# Changing a minibinder against CcmA

The target is cell shape determination protein CcmA from Planococcaceae, possibly a single domain of it.

Target sequence: MKEIEGKIEDNIEIEEDTVLRGMIVGDVQVIGSAEFILSGMVVGDITLYENTNVYIRGTVSGDVINKGGSLEVYGVIDGKLIKEQGTNLIDKDAIIER

Starting binder: DEKKEESREAFKKLFDLAEEYKEEGIDIEEAIKKLIKIFKKFAKKNGPSKAAYIGFFYFLQLLFGDDEDFDPEELWKLIEEIMEEQ

A model of the two together, with the target as the first chain:
């Protein structure tokens, strides 16, 4: 599993299993069959696609758009959760501001 | 949109300063106090929500390592006081 620490100022495509403990300043696309675990922070939007798994334990400052993946939210989404397709589990302690 | 751009600018600056403070050997409590003064400035400009800022300060504990002596309830109260001082 790829591990990201520190800051990335760019839009990022997650194509392999990845855990983010740092910060991405940009938008994130989760594609392929990747598992993405957010422990740090995404300052931007997250979009996830079919056959992907996203676990939000940290913070997303923008929107989360589920286009067909498996989403679990335990942390904070400061924007909207947009449920186009896929599955969504929202923990009782999660915060979705919009 | 405007909120999205303000969020990116705010957190990018706060993260850069937090890393600088860490490199200078400033402990997390002092770093949080310094960053909160900057946060007050951004809160006046239609910036991120209170929850997003709390998320960022919670993330700082991760950035500064496993030293988790800082009380989450105390952090929450401090941020609330700052948001009310607007």
């Amino acid at each position: 599993m790829k591990e990201i620490e520190g800051k990335i100022e760019d839009n990022i495509e997650i194509e392999e299993d990845t855990v983010l403990r740092g910060m991405i300043v940009g938008d994130v696309q989760v594609i392929g069959s990747a598992e993405f675990i957010l422990s740090g922070m995404v300052v931007g939007d997250i979009t996830l696609y079919e056959n992907t798994n996203v676990y939000i334990r940290g913070t997303v400052s923008g929107d989360v758009i589920n286009k067909g993946g498996s989403l679990e939210v335990y942390g904070v989404i400061d924007g909207k959760l947009i449920k186009e397709q896929g599955t969504n589990l929202i923990d009782k302690d999660a915060i979705i501001e919009r | 949109d405007e909120k999205k751009e303000e969020s990116r600018e705010a957190f990018k600056k706060l993260f850069d300063l937090a890393e600088e403070y860490k490199e200078e050997g400033i402990d997390i409590e002092e770093a949080i106090k310094k960053l909160i003064k900057i946060f007050k400035k951004f809160a006046k400009k239609n910036g991120p929500s209170k929850a997003a800022y709390i998320g960022f300060f919670y993330f700082l504990q991760l950035l500064f390592g496993d030293d988790e002596d800082f009380d989450p309830e105390e952090l929450w109260k401090l941020i609330e006081e700052i948001m009310e001082e607007q």

All structures here are predicted, and the effects on binding are computed from those models rather than measured.

## Helix 1 and helix 3 against the target's strands

For the F15Y variant, predicted affinity improves. The binder's Y15, on helix 1, lies against target K7 and M23, just as the phenylalanine did. A ring with a polar tip may suit a spot shared by a lysine and a methionine, though no new hydrogen bond appears to explain the gain. F15Y enters the baseline.

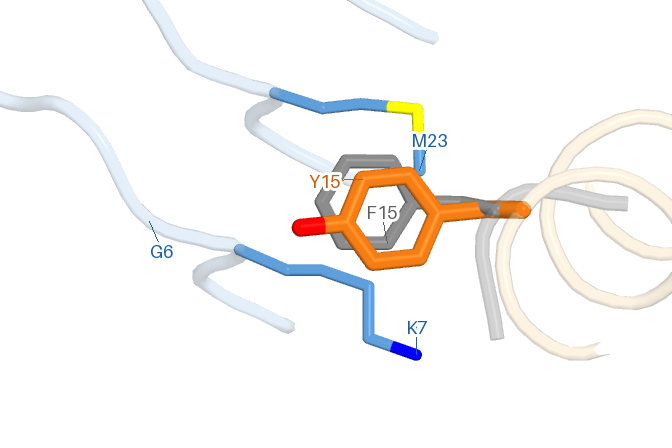
F15Y beside target G6, K7 and M23, with the old side chain in gray, the new one in orange and the target's residues in blue. Dashes in these pictures mark polar contacts in a single prediction; the discussion ignores those that don't recur across predictions.

What happens to predicted binding with K4A, D16G and F59S is that it goes down. Helix 1 loses the salt bridges from K4 to target D27 and D45, and from D16 to target K7. On helix 3, F59 covered target G22, M23, G40 and M41, while serine reaches only G40. Any of these losses could matter, and the baseline stays.

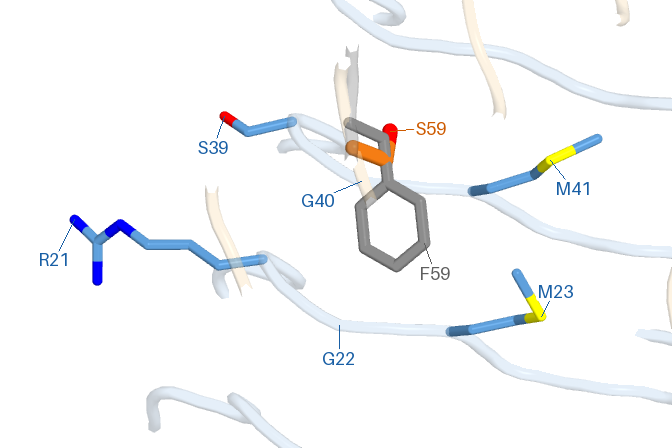
F59S with target G22, M23, G40 and M41.

Put simply, R8P with A51D is expected to make this binder stick far less tightly. The model cannot place the variant reliably. R8 lay across target V25 and V43 and paired with D27; proline gives up that reach and tends to break helices. A51D puts a charge where alanine met the target's nonpolar V76 and I95. Either could be responsible, and both are dropped.

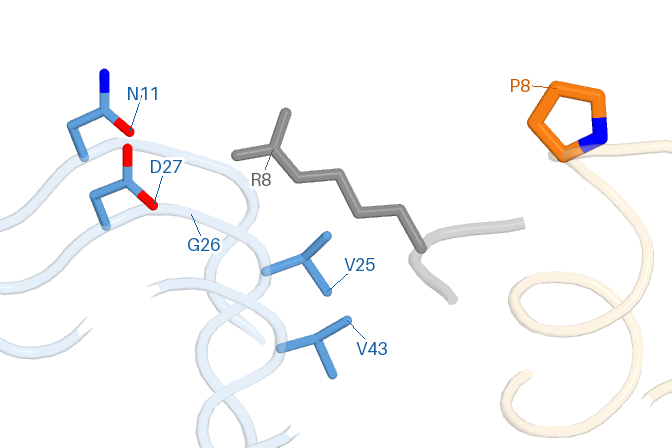
R8P, laid onto the earlier design's pose, near target V25, D27 and V43.

If the binder is given I54M, it is predicted to bind worse. On helix 3, I54 had no lasting contact, and methionine reaches target I95. However, the binder shifts: S49 loses its backbone hydrogen bond with target D78, A52 leaves D78, and A51 leaves I95. The new contact seems not to repay the rearrangement, so I54 stays.

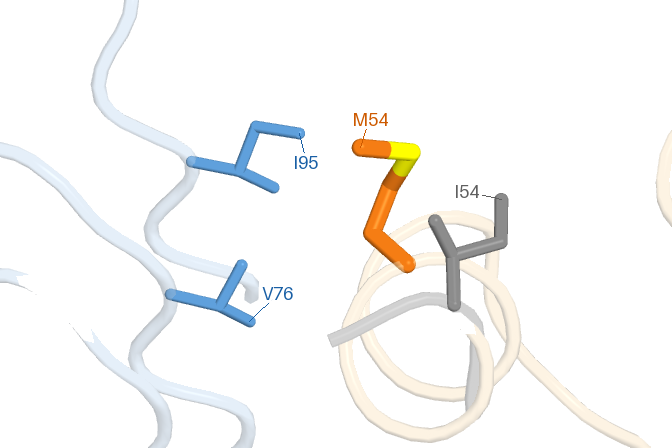
I54M with target V76 and I95.

If Y15N is introduced, binding is predicted to weaken sharply. No dependable bound arrangement emerges. Asparagine is polar but short, and probably cannot cover target K7 and M23 as either aromatic ring did. The baseline keeps Y15.

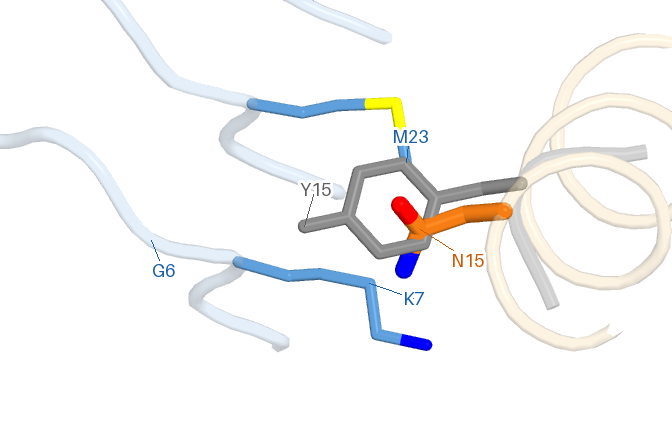
Y15N, laid onto the earlier design's pose, near target G6, K7 and M23.

## The patch around target M41 and V43

For the variant with S7A, F11H and F56N, computed affinity declines steeply. Its position on the target is uncertain. In the baseline, S7 only grazes target V43 and S61, whereas F11 rests on M41 and V43, and F56 on M41. Making both rings' positions polar plausibly strips this hydrophobic patch of its partners, though the changes are not separated. None is kept.

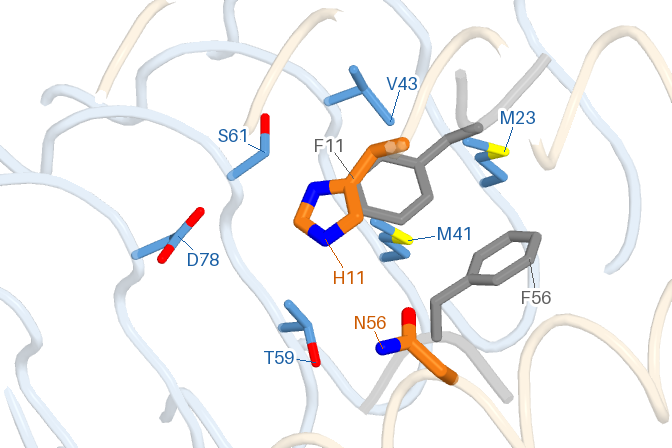
F11H and F56N with target M23, M41 and V43.

With F11W, A52K and F59Q, modelled binding goes up by a large margin. W11 offers a broader ring to the same target M41 and V43. K52 turns a simple contact with target D78 into a salt bridge, while Q59 gives up most of the phenylalanine's coverage and only brushes M23 and M41. Nearby, binder K50 gains contact with target I95 and a backbone hydrogen bond with E97. This variant alone cannot apportion credit, and all three changes join the baseline.

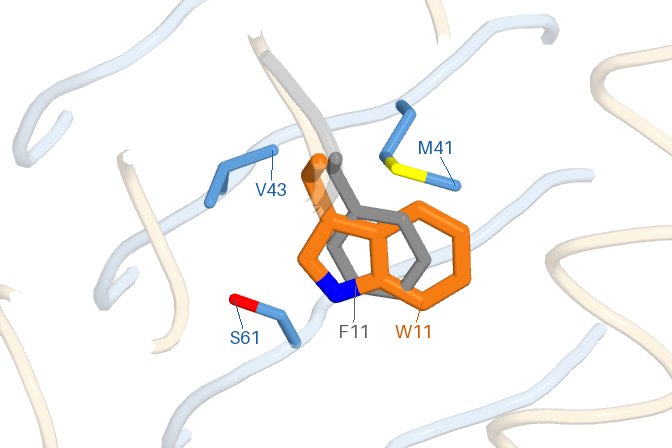
F11W with target M41, V43 and S61.

Put simply, R8K is predicted to leave the binder sticking about as before. Lysine still lies along target V25 and V43 but lacks arginine's salt bridge to D27. That bridge appears dispensable here, provided a long side chain covers the valines. The baseline retains R8.

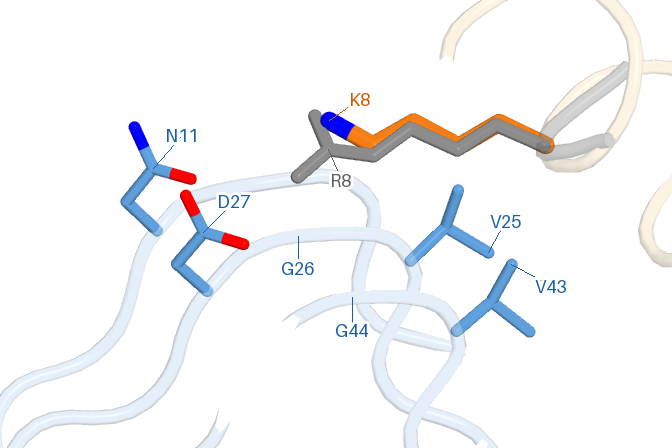
R8K with target V25, D27 and V43.

## The start of helix 3 and the target's loops

Given R8K, K50R and A51R, the binder is expected to bind much worse. K8 keeps the valine contacts. R51 spreads over target V76, D78, I95 and I96 and forms a salt bridge with E97, but R50 loses the lysine's hold on I95 and E97, and binder S49 loses its hydrogen bond to D78. Since R8K alone was neutral, suspicion falls on the new arginines, perhaps through crowding. The variant is set aside.

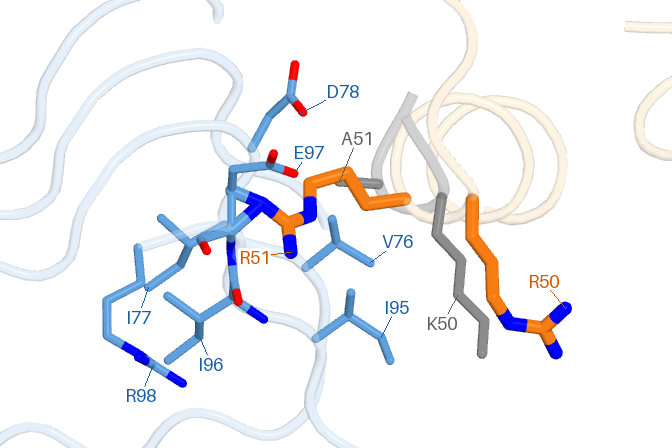
A51R and K50R with target V76, D78, I95 and E97.

If K4R, A51H and L62R are introduced, binding is expected to weaken greatly. The model finds no trustworthy placement. K4R preserves the charge facing target D27 and D45. Histidine adds bulk where A51 sat close against target V76, D78 and E97, and L62R puts a positive charge where leucine touched target R21 and G22. Crowding and repulsion are both plausible, and the baseline stands.

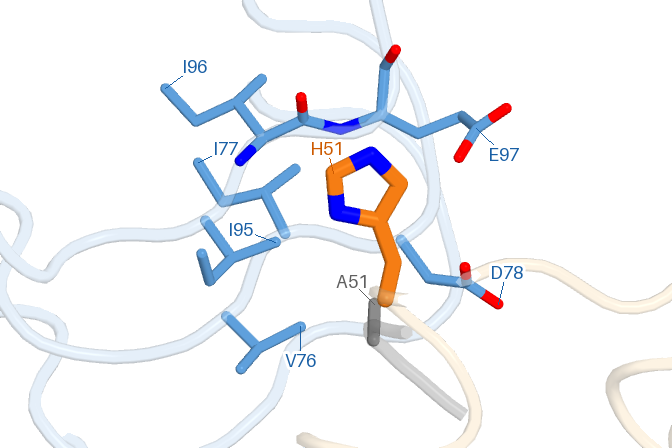
A51H with target V76, D78, I95 and E97.

## Binder positions 11, 58 and their surroundings

For the Y58Q variant, predicted affinity holds steady. On helix 3, tyrosine rested against target G58, and glutamine instead forms a hydrogen bond to T59. The exchange looks roughly even, and Y58 remains in the baseline.

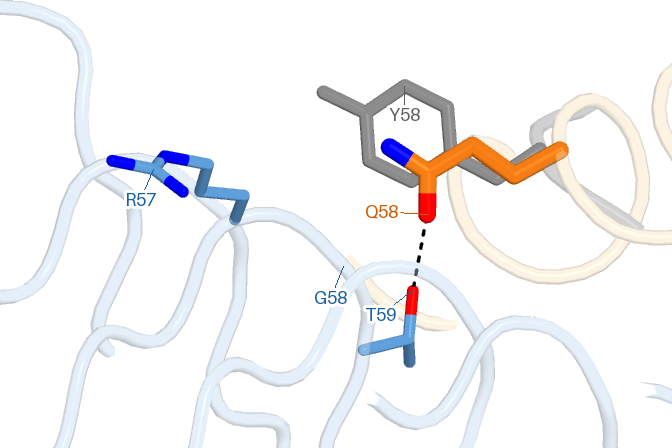
Y58Q with target R57, G58 and T59.

With R8K and W11F, computed binding goes down sharply. K8 pairs with target D27 and touches V43 but leaves V25. F11 meets target M23 and V43, no longer M41. The salt bridge from binder K12 to target E9 also disappears, as does K50's backbone bond with E97. Because R8K was tolerated alone, the smaller ring is the likelier cause. Neither change is kept.

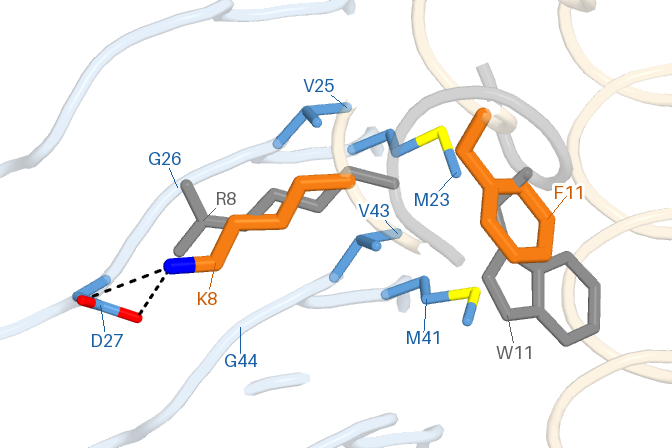
R8K and W11F with target M23, V25, D27, M41 and V43.

Put simply, W11F with Y58Q is predicted to make the binder stick far less tightly. Q58 again bonds to target T59, and F11 touches M41 and V43 as tryptophan did. Yet binder R8 slips off target V25, and K50 again loses its bond with E97. W11F has now accompanied large drops with different, individually neutral partners, suggesting that tryptophan's size helps seat the whole binder. W11 stays.

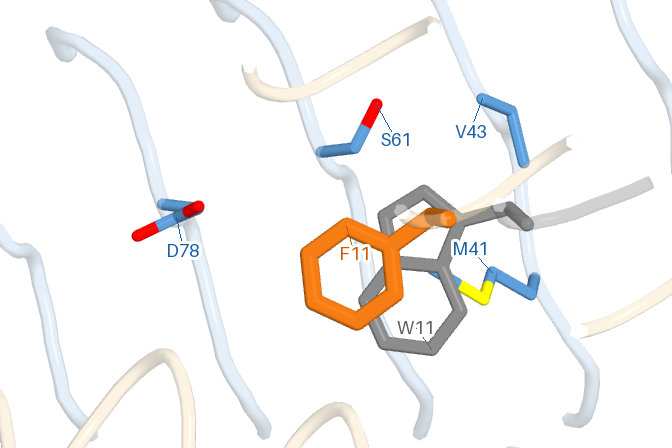
W11F with target M41, V43, S61 and D78.

## Around the target's glycine loops

If the binder is given L62I and F70I, it is predicted to bind far worse. L62 touched target R21 and G22, whereas isoleucine meets G40, and binder A51 loses target V76. Position 70, in a binder loop, makes no persistent contact with either side chain. These modest differences do not explain so large a drop, and an effect on the binder's own fold is possible. Both changes are discarded.

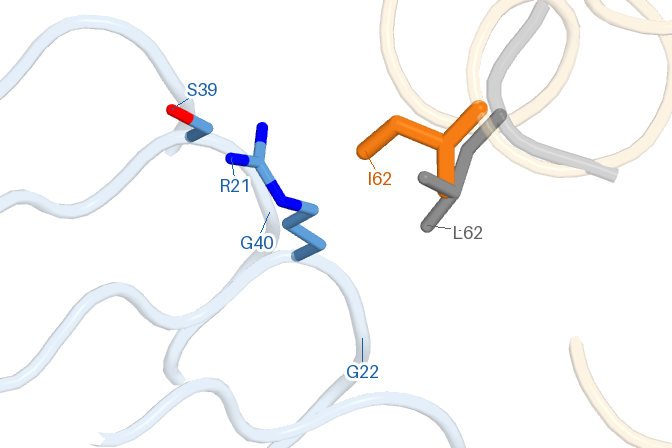
L62I with target R21, G22, S39 and G40.

If Y58Q and Q59V are introduced, modelled binding improves. Q58 replaces tyrosine's contact with target G58 by hydrogen bonds to T59 and to the backbone of S39, G40 and T59, and it nestles against G40. V59, like the glutamine before it, only skims target M23 and M41. Y58Q alone was neutral, so valine may help by letting its neighbor settle against the loops, where glycines leave the backbone accessible. Both changes enter the baseline.

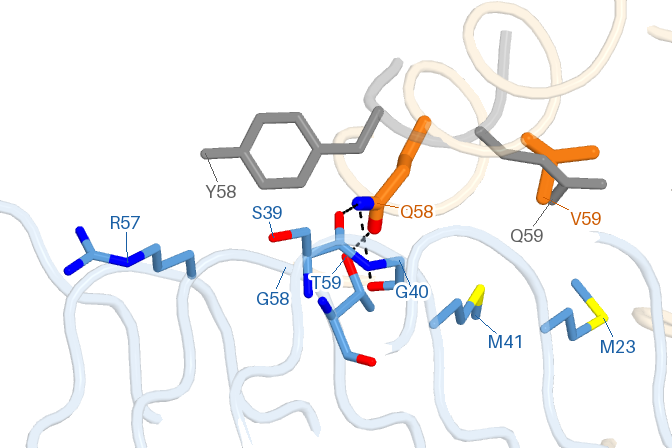
Y58Q and Q59V with target M23, S39, G40, M41 and T59.

## The target's E9

For the variant with K12R and K33E, predicted affinity is essentially unchanged. R12 keeps lysine's contact and salt bridge with target E9, and position 33, on helix 2, stays clear of the target. Binder D16 is no longer close to the like-charged E9, with no evident benefit. The baseline stays.

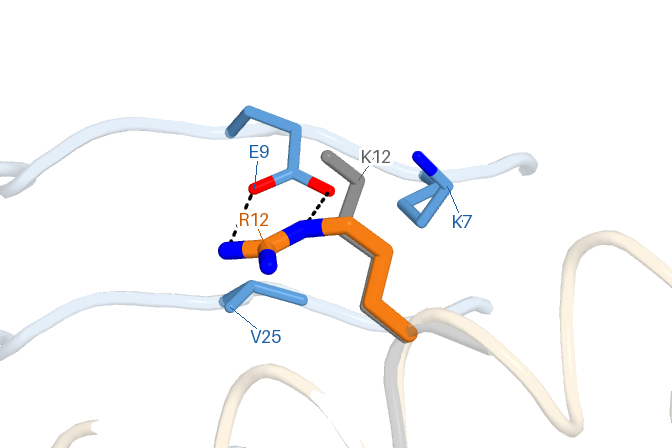
K12R with target K7, E9 and V25.

## What the predictions favor

The best design is the baseline reached with Y58Q and Q59V. It carries F11W, F15Y, A52K, Y58Q and F59V relative to the start, has a confidently modelled interface, and is predicted to bind far better.

Final binder: DEKKEESREAWKKLYDLAEEYKEEGIDIEEAIKKLIKIFKKFAKKNGPSKAKYIGFFQVLQLLFGDDEDFDPEELWKLIEEIMEEQ

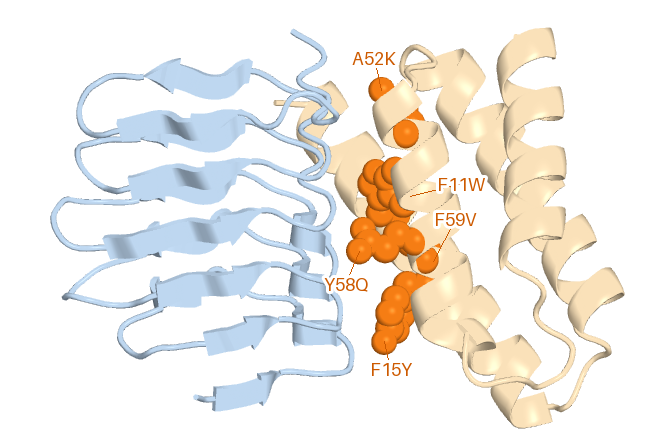
The whole final complex, with the target in pale blue, the binder in pale orange and the side chains that differ from the start as orange spheres.

On helix 1, the predictions favor tryptophan at 11 over target M41 and V43, and tyrosine at 15 against K7 and M23. These positions have the clearest support. Position 8 takes a long basic side chain across target V25 and V43. Around them, binder K4 pairs with target D27 and D45, lysine or arginine at 12 with E9, and D16 with K7, though these bridges are not tested singly.

On helix 3, the favored arrangement has a small A51 between K50, which meets target I95 and E97, and K52, which pairs with D78. Further along, Q58 bonds to the target's loop backbone when accompanied by V59, and L62 rests on target G22.

The predictions argue against smaller side chains at 11 or 15 and methionine at 54. Proline at 8, bulk or charge at 51, and replacements for L62 also look risky, although each appears only alongside other changes.